Student: The target is the Sigma-54 factor interaction domain-containing protein from Escherichia coli: MVSLNIPPLRQRREDIPELFYWFASQAAQKYNRPLPDISPMLLAWLQSQSWPGNVRELKHNAERFVLGLLTHHQPVPMTQQEESGLTACIDAFEKKLIEDMLRQTEGQVSLTARLLQLPRKTLYDKLNKHQIQPQVYRPESSS

The starting minibinder is: SSLFERVARHLYRLVRRLARRKGRSTREARRAYREARYYYRNGLALMYSALEIFRRLYIRIALAQ

This is the structural model for those sequences.
């Protein structure tokens, strides 16, 4: 089988939702199952992954999604679906925003809080909530 | 669609609030809101891609002096 020469997903993160939909559609046909709704929470989670297995890993996740095997990657309890959908999207946006800001400030939490105009305590609470470790973004000893 | 509109409105308000705190015009936030809805409603971008406009704008405003 001839594979397309595709850049790593880390270089094409905006394409992940469309590629996932493509693979999920193919898997639905392959397994003779309806294509499940792709929630904004699932899309946020997919966008947040590092994808060390690139397109192959994304395809595998799409197949598991169609087969109902991806439930532990869905953070939403069943009892509040609509409200959980909004909250999950906002949380995903907030996490990615803070990570990007830390990347820009090279892990300086006090500077990040100042730039976001948040109290430092509030930013620390958000770092804990999202399990973000600021030291990861510091230009520490690559040596 | 109803979820997209609610998320987009929320993100618009977040960006607008930051712009006001920085003493900047809120026109960019309003433009981003219209653009995200335009791209999503016309099938030019998926929901997450359409909402990326807000994240990029938020960071730009946060880093501005």
């Amino acid at each position: 089988m001839v594979s397309l020469n595709i850049p790593p997903l880390r270089q094409r993160r905006e394409d992940i939702p469309e590629l996932f939909y493509w693979f999920a559609s193919q898997a639905a046909q392959k397994y003779n199952r309806p294509l499940p709704d792709i929630s904004p929470m699932l899309l946020a989670w997919l966008q947040s992954q590092s994808w060390p297995g690139n397109v192959r890993e994304l395809k595998h996740n799409a197949e598991r999604f169609v087969l109902g095997l991806l439930t532990h990657h869905q953070p939403v309890p069943m009892t509040q679906q609509e409200e959980s959908g909004l909250t999950a999207c906002i949380d995903a946006f907030e996490k990615k925003l803070i990570e990007d800001m830390l990347r820009q400030t090279e892990g300086q939490v006090s500077l990040t809080a100042r730039l976001l105009q948040l109290p430092r305590k509030t930013l620390y609470d958000k770092l804990n909530k999202h399990q973000i470790q600021p030291q990861v973004y510091r230009p520490e000893s690559s040596s | 669609s109803s979820l997209f509109e609610r998320v987009a409105r929320h993100l618009y308000r977040l960006v607008r609030r930051l712009a006001r705190r920085k003493g900047r015009s809120t026109r960019e936030a309003r433009r981003a809101y219209r653009e995200a809805r335009y791209y999503y409603r016309n099938g030019l971008a998926l929901m997450y891609s359409a909402l990326e406009i807000f994240r990029r704008l938020y960071i730009r405003i946060a880093l501005a002096q």

Every structure and outcome here is computed from a model of the interface, not measured.

What happens with binder swaps His10 to Tyr, Tyr48 to Lys and Glu52 to Gln?

Tutor: The modelled interface improves greatly, making this the best design so far. Tyr10 packs on target Ile90 as histidine did, while position 48 loses its hydrogen bond to target Lys96. The binder shifts, bringing its Leu14 onto target Phe93 and its Arg21 into a hydrogen bond with target Gln117. No single swap can take the credit.

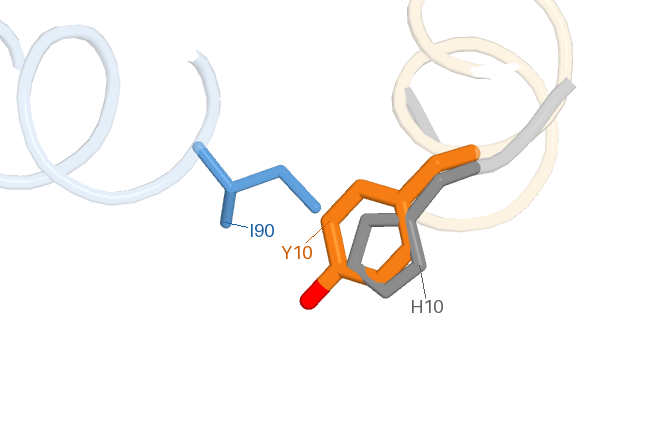
His10 to Tyr beside target Ile90, with the old side chain gray, the new one orange and target residues blue. Dashes in these pictures mark polar contacts in a single prediction; a bond that most other predictions lack is treated as absent in the text.

Student: What about Val7 to Ile, Lys48 to Tyr, Ile53 to Phe and Arg55 to Pro?

Tutor: This is predicted to be severely damaging, with no reliable bound structure. Binder Arg55 lay across target Phe93, Lys96 and Leu97 and formed a salt bridge with Asp100. Proline cannot supply that charge and probably disrupts the binder's third helix.

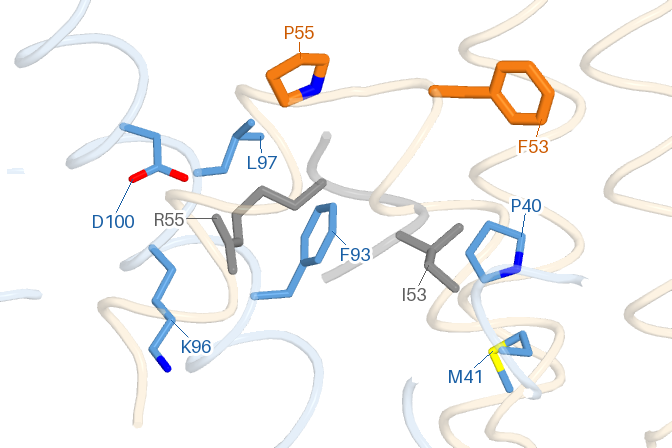
Arg55 to Pro and Ile53 to Phe, with target Pro40, Met41, Phe93 and Asp100.

Student: Leu46 to Asn, Ser49 to Tyr and Leu51 to Gln?

Tutor: The predicted effect is negative. Binder position 46 loses its packing on target Trp45, and Tyr49 only grazes the target. Gln51 stays on target Phe93 and bonds to the Cys89 backbone, but binder Leu14 leaves Phe93. Lost nonpolar packing may outweigh the new hydrogen bond.

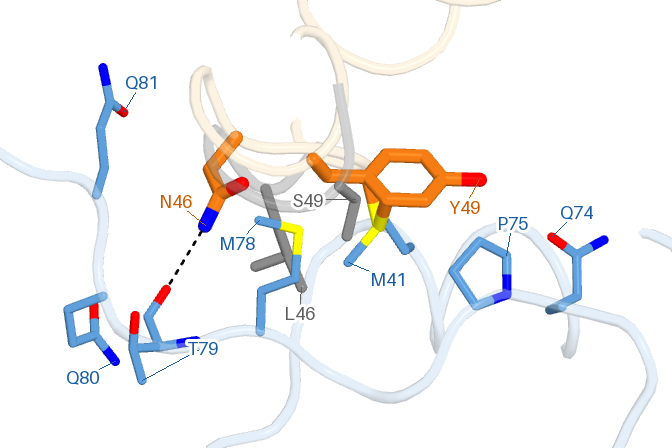
Leu46 to Asn and Ser49 to Tyr, with target Met41, Gln74, Gln80 and Gln81.

Student: And Val7 to Ile, Arg55 to Pro and Tyr58 to Phe?

Tutor: The modelled interface deteriorates sharply, leaving no dependable pose. Proline is again the likely cause, although both proline mutants also alter binder Val7, which sat against target Leu86 and Cys89.

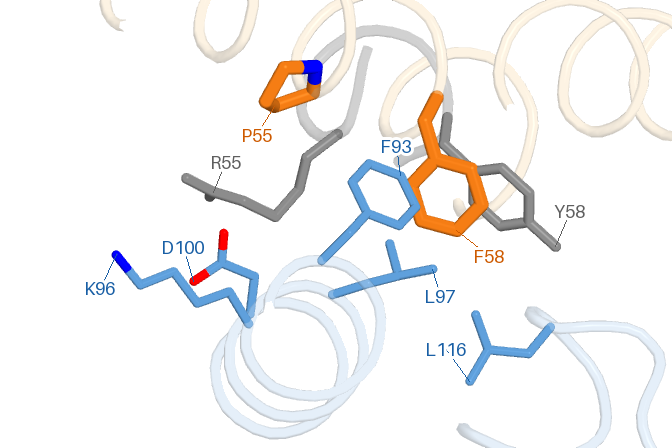
Arg55 to Pro and Tyr58 to Phe, with target Phe93, Leu97 and Asp100.

Student: How about Leu18 to Phe, Ser49 to Tyr and Gln52 to Glu?

Tutor: These are predicted to be advantageous, and the mutant becomes the best design so far. In the binder's first helix, Leu18 only brushed target Gln117, whereas the larger Phe18 packs on both Leu116 and Gln117. Binder Lys22 also gains a hydrogen bond to the target Leu115 backbone. The other two swaps make little contact, so the ring is the plausible contributor.

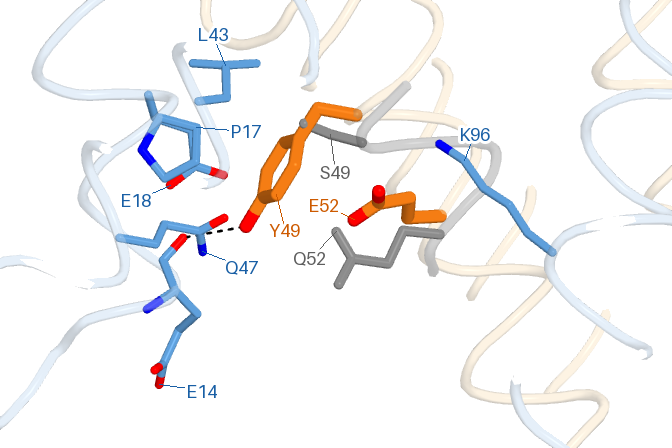
Ser49 to Tyr and Gln52 to Glu, with target Glu14, Gln47 and Lys96.

Student: What comes of Phe18 to Thr, Tyr49 to Phe and Arg55 to Tyr?

Tutor: The predicted effect is strongly negative, and the binder's placement becomes uncertain. Tyrosine suits a helix better than proline but still cannot form a salt bridge with target Asp100. Threonine also removes the ring that rested on target Leu116.

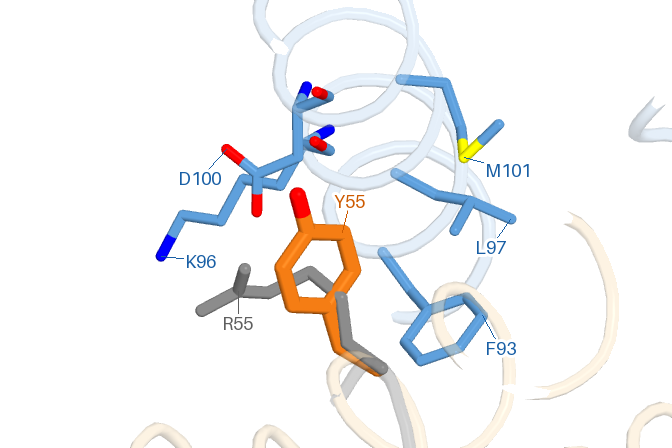
Arg55 to Tyr, with target Phe93, Lys96, Leu97 and Asp100.

Student: Leu3 to Val, Ile59 to Trp and Leu63 to Asn?

Tutor: The modelled interface deteriorates badly, with no trustworthy pose. Binder Ile59 fitted against target Leu97, Asp100 and Met101, where tryptophan may be too bulky. The two leucines also gave packing, on target Gly85 and Leu86 at one end and Gln104 at the other.

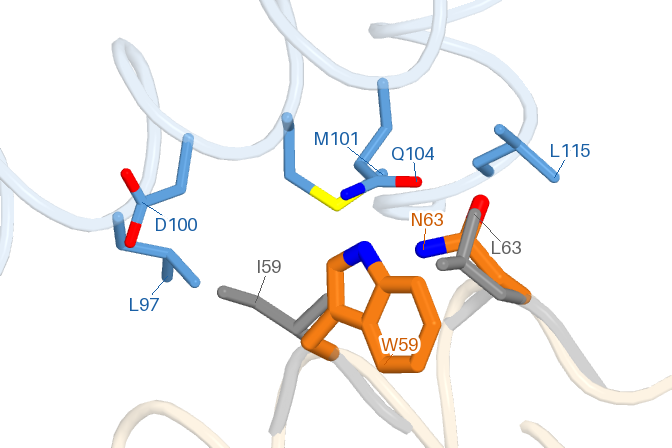
Ile59 to Trp and Leu63 to Asn, with target Leu97, Met101 and Gln104.

Student: What of Leu11 to Val, Phe18 to Tyr, Tyr39 to Lys and Glu52 to Ile?

Tutor: Together they are predicted to be very damaging, and no convincing complex emerges. Binder Leu11 packed on target Phe93, which valine may be too short to reach. Positions 39 and 52 had no lasting target contact, so any role they play is unclear.

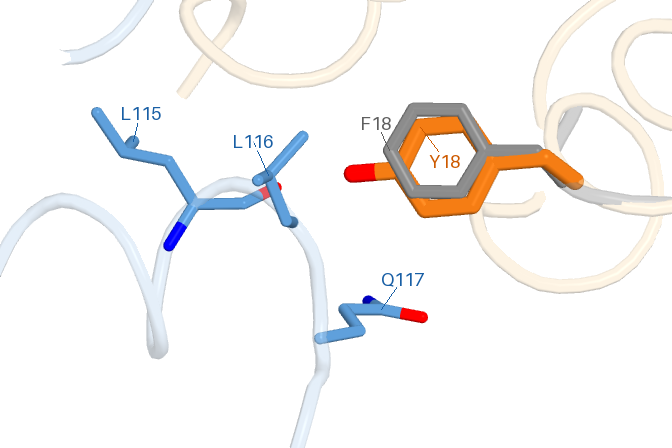
Phe18 to Tyr, with target Leu115, Leu116 and Gln117.

Student: Take Leu3 to Gln, Arg6 to Tyr, Tyr10 to Trp and Leu44 to Met.

Tutor: The predicted effect is heavily negative. Binder Tyr6, Trp10 and Met44 all add packing, but Gln3 loosens from target Gly85 and Leu86, and binder Phe54 leaves target Phe93. New contacts apparently do not compensate for those losses.

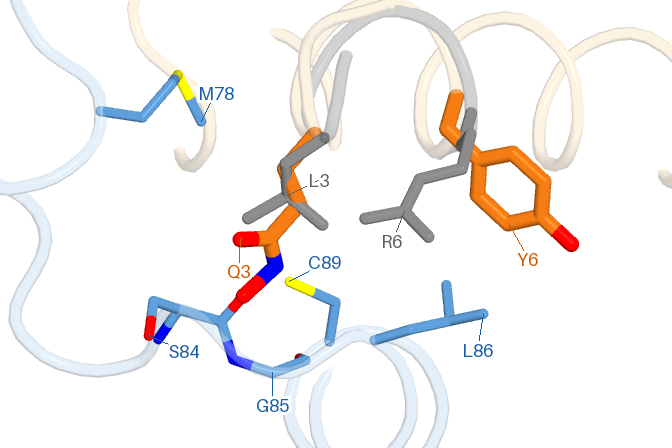
Leu3 to Gln and Arg6 to Tyr, with target Gly85, Leu86 and Cys89.

Student: Phe18 to Leu, Leu51 to Asn, Ala62 to Gly and Leu63 to Val?

Tutor: The modelled interface deteriorates drastically, and no pose is credible. Every swap shrinks a side chain or makes it polar. Binder Ala62 rested on target Met101, and glycine both removes that methyl group and tends to destabilize helices.

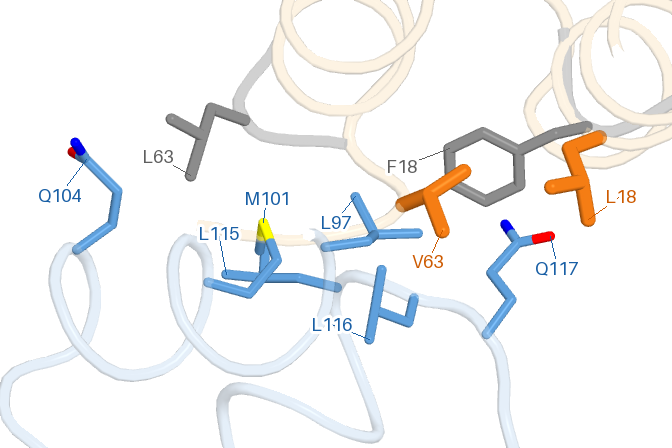
Phe18 to Leu and Leu63 to Val, with target Gln104, Leu116 and Gln117.

Student: And Phe18 to Val, Lys22 to Ile, Leu46 to Asn and Tyr49 to Asn?

Tutor: This mutant is predicted to be damaging. Binder Val18 no longer reaches target Leu116 or Gln117, and Ile22 lacks the lysine's backbone hydrogen bond. The shifted pose also puts binder Lys48 near target Lys96, where like charges may repel.

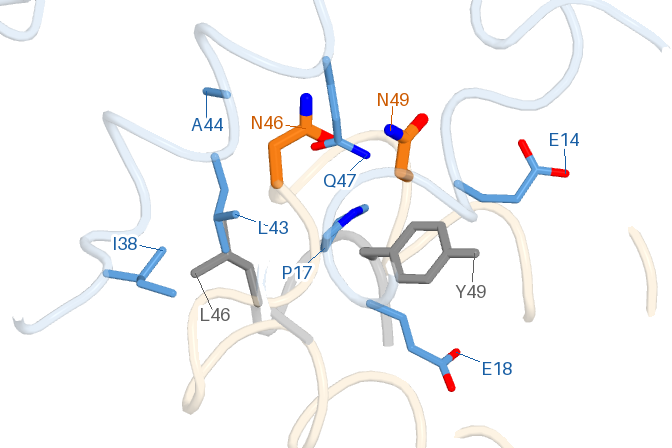
Tyr49 to Asn and Leu46 to Asn, with target Glu14, Ala44 and Gln47.

Student: What about Lys22 to Val, Leu46 to Asn, Lys48 to Tyr and Ala50 to Leu?

Tutor: The modelled interface improves, so this is now the best design so far. Of the four, only Val22 holds a target contact, packing on Gln117 without the old hydrogen bond. The benefit may be indirect: binder Leu51 and Tyr58 settle onto target Phe93, and binder Gln65 bonds to the target Leu115 backbone.

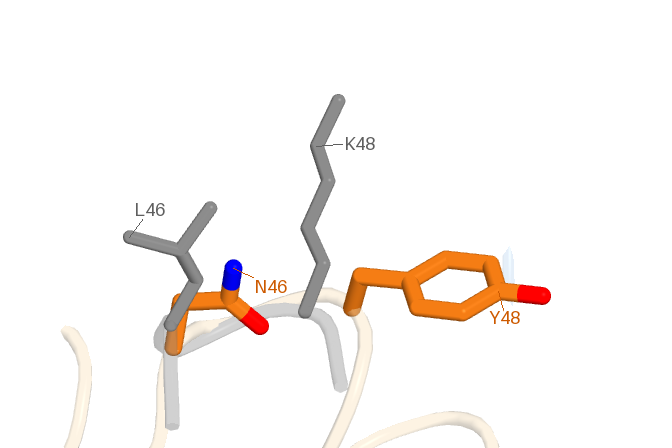
Leu46 to Asn and Lys48 to Tyr, with no target residue near enough to draw.

Student: Arg6 to Tyr, Leu51 to Glu, Arg55 to Tyr and Tyr58 to Phe?

Tutor: The predicted effect is severely negative, with no reliable placement. Replacing the binder's two arginines removes salt bridges to target Glu82 and Asp100, while Glu51 puts a charge where leucine covered target Phe93.

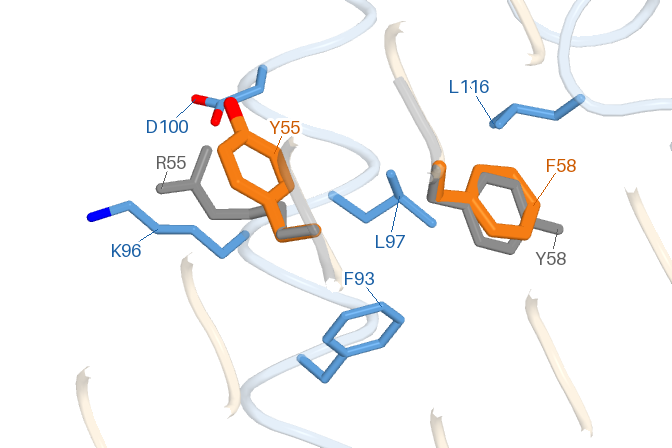
Arg55 to Tyr and Tyr58 to Phe, with target Phe93, Asp100 and Leu116.

Student: How do Leu3 to Met, Leu14 to Val and Phe18 to Tyr fare?

Tutor: The modelled interface deteriorates. Binder Met3 keeps target Leu86 but loses Gly85, while Tyr18 retains its packing and adds a bond to the target Leu115 backbone. Binder Val14 and Tyr58 both draw back from target Phe93, which may explain the decline.

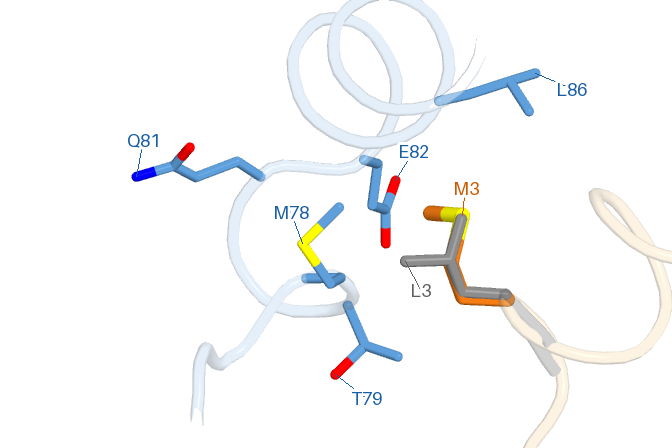
Leu3 to Met, with target Met78, Glu82 and Leu86.

Student: Phe18 to Leu, Val22 to Lys, Asn46 to Ser and Tyr49 to Ser?

Tutor: They are predicted to be highly damaging. Binder Leu18 loses target Leu116, Lys22 only skims Gln117, and binder Gln65 loses its hydrogen bonds. Ser49 gains packing on target Ala44 and Trp45, but that seems a poor exchange.

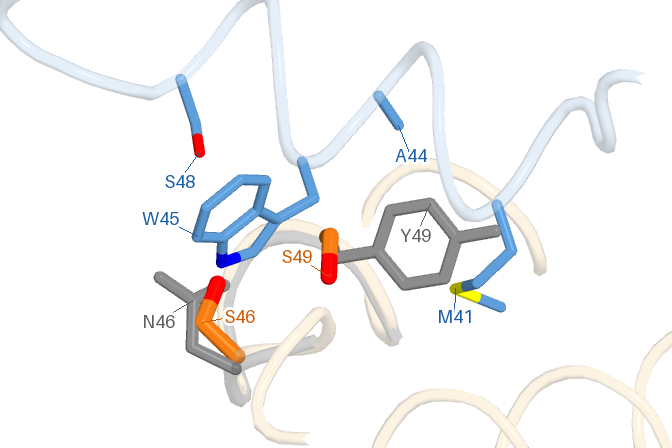
Tyr49 to Ser and Asn46 to Ser, with target Ala44, Trp45 and Ser48.

Student: What happens with Asn42 to Glu, Leu51 to Tyr and Ile59 to Lys?

Tutor: The predicted effect is negative. Binder Tyr51 adds contacts with target Cys89 and Ala92, and Lys59 forms a salt bridge with Asp100. However, binder positions 55 and 59 both lose target Leu97, suggesting that covering this leucine matters more.

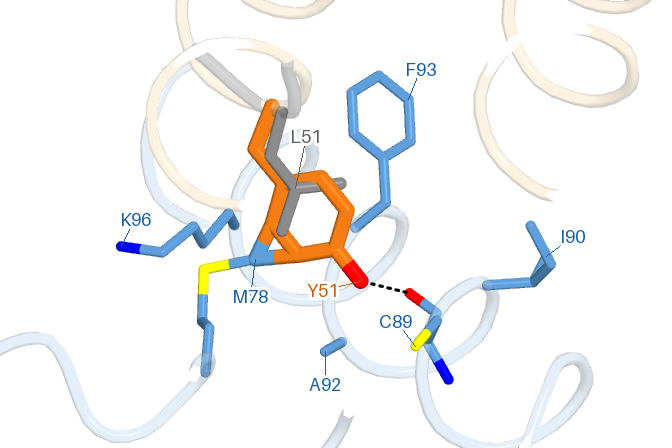
Leu51 to Tyr, with target Cys89, Ala92 and Phe93.

Student: And Leu3 to Ile, Phe54 to Ala and Ile59 to Val?

Tutor: The modelled interface deteriorates. Binder Ile3 keeps its contacts, and Ala54 still meets target Phe93, though with a much smaller side chain. Val59 keeps target Met101 but loses Leu97 and Asp100, so reduced nonpolar coverage is a likely reason.

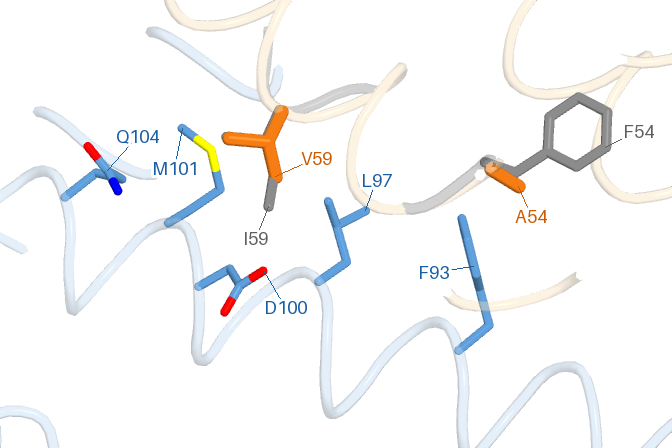
Ile59 to Val and Phe54 to Ala, with target Phe93, Leu97 and Met101.

Student: Leu3 to Ile, Arg6 to Leu and Ile59 to Met?

Tutor: These are predicted to be tolerated, with little change, so the best design so far stands. Binder Met59 preserves packing on target Leu97, Asp100 and Met101. Ile3 sits more loosely, and Leu6 gives up the salt bridge to target Glu82, which therefore seems dispensable here.

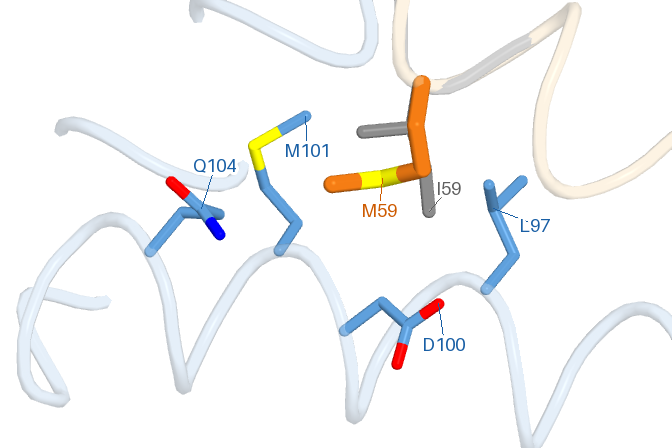
Ile59 to Met, with target Leu97, Asp100 and Met101.

Student: Which design is best overall?

Tutor: The mutant that introduced Val22 and Leu50, whose modelled interface is greatly improved over the start. It also carries Tyr10, Phe18, Asn46 and Tyr49: SSLFERVARYLYRLVRRFARRVGRSTREARRAYREARYYYRNGLANMYYLLEIFRRLYIRIALAQ

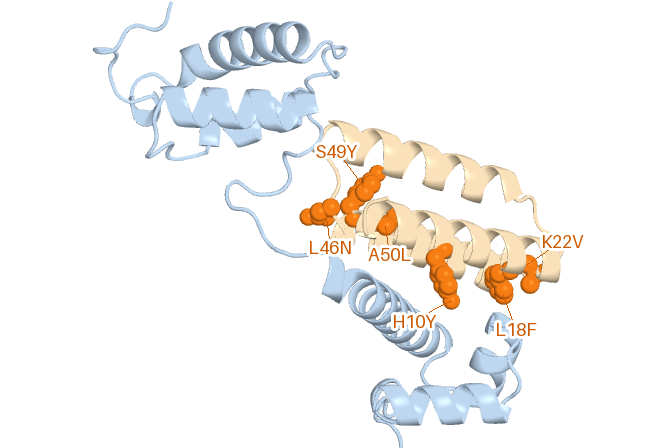
The final complex, with the target pale blue, the binder pale orange and side chains differing from the start as orange spheres.

Student: What does this target want from a binder?

Tutor: The predictions favor nonpolar coverage of the target helix running from Leu86 to Met101. Binder Leu3, Val7, Tyr10 and Met47 cover its early turns, while Leu11, Leu14, Leu51, Phe54 and Tyr58 surround target Phe93. They also favor binder Arg55 opposite target Asp100, isoleucine or methionine at 59 against target Leu97 and Met101, and phenylalanine at 18 against target Leu116 and Gln117.

Because the swaps came in groups, each preference is an inference. The predictions argue against proline or glycine in the binder's third helix, replacing Arg55, shrinking the side chains around target Phe93 or at binder position 18, and trading nonpolar packing for an extra hydrogen bond or salt bridge.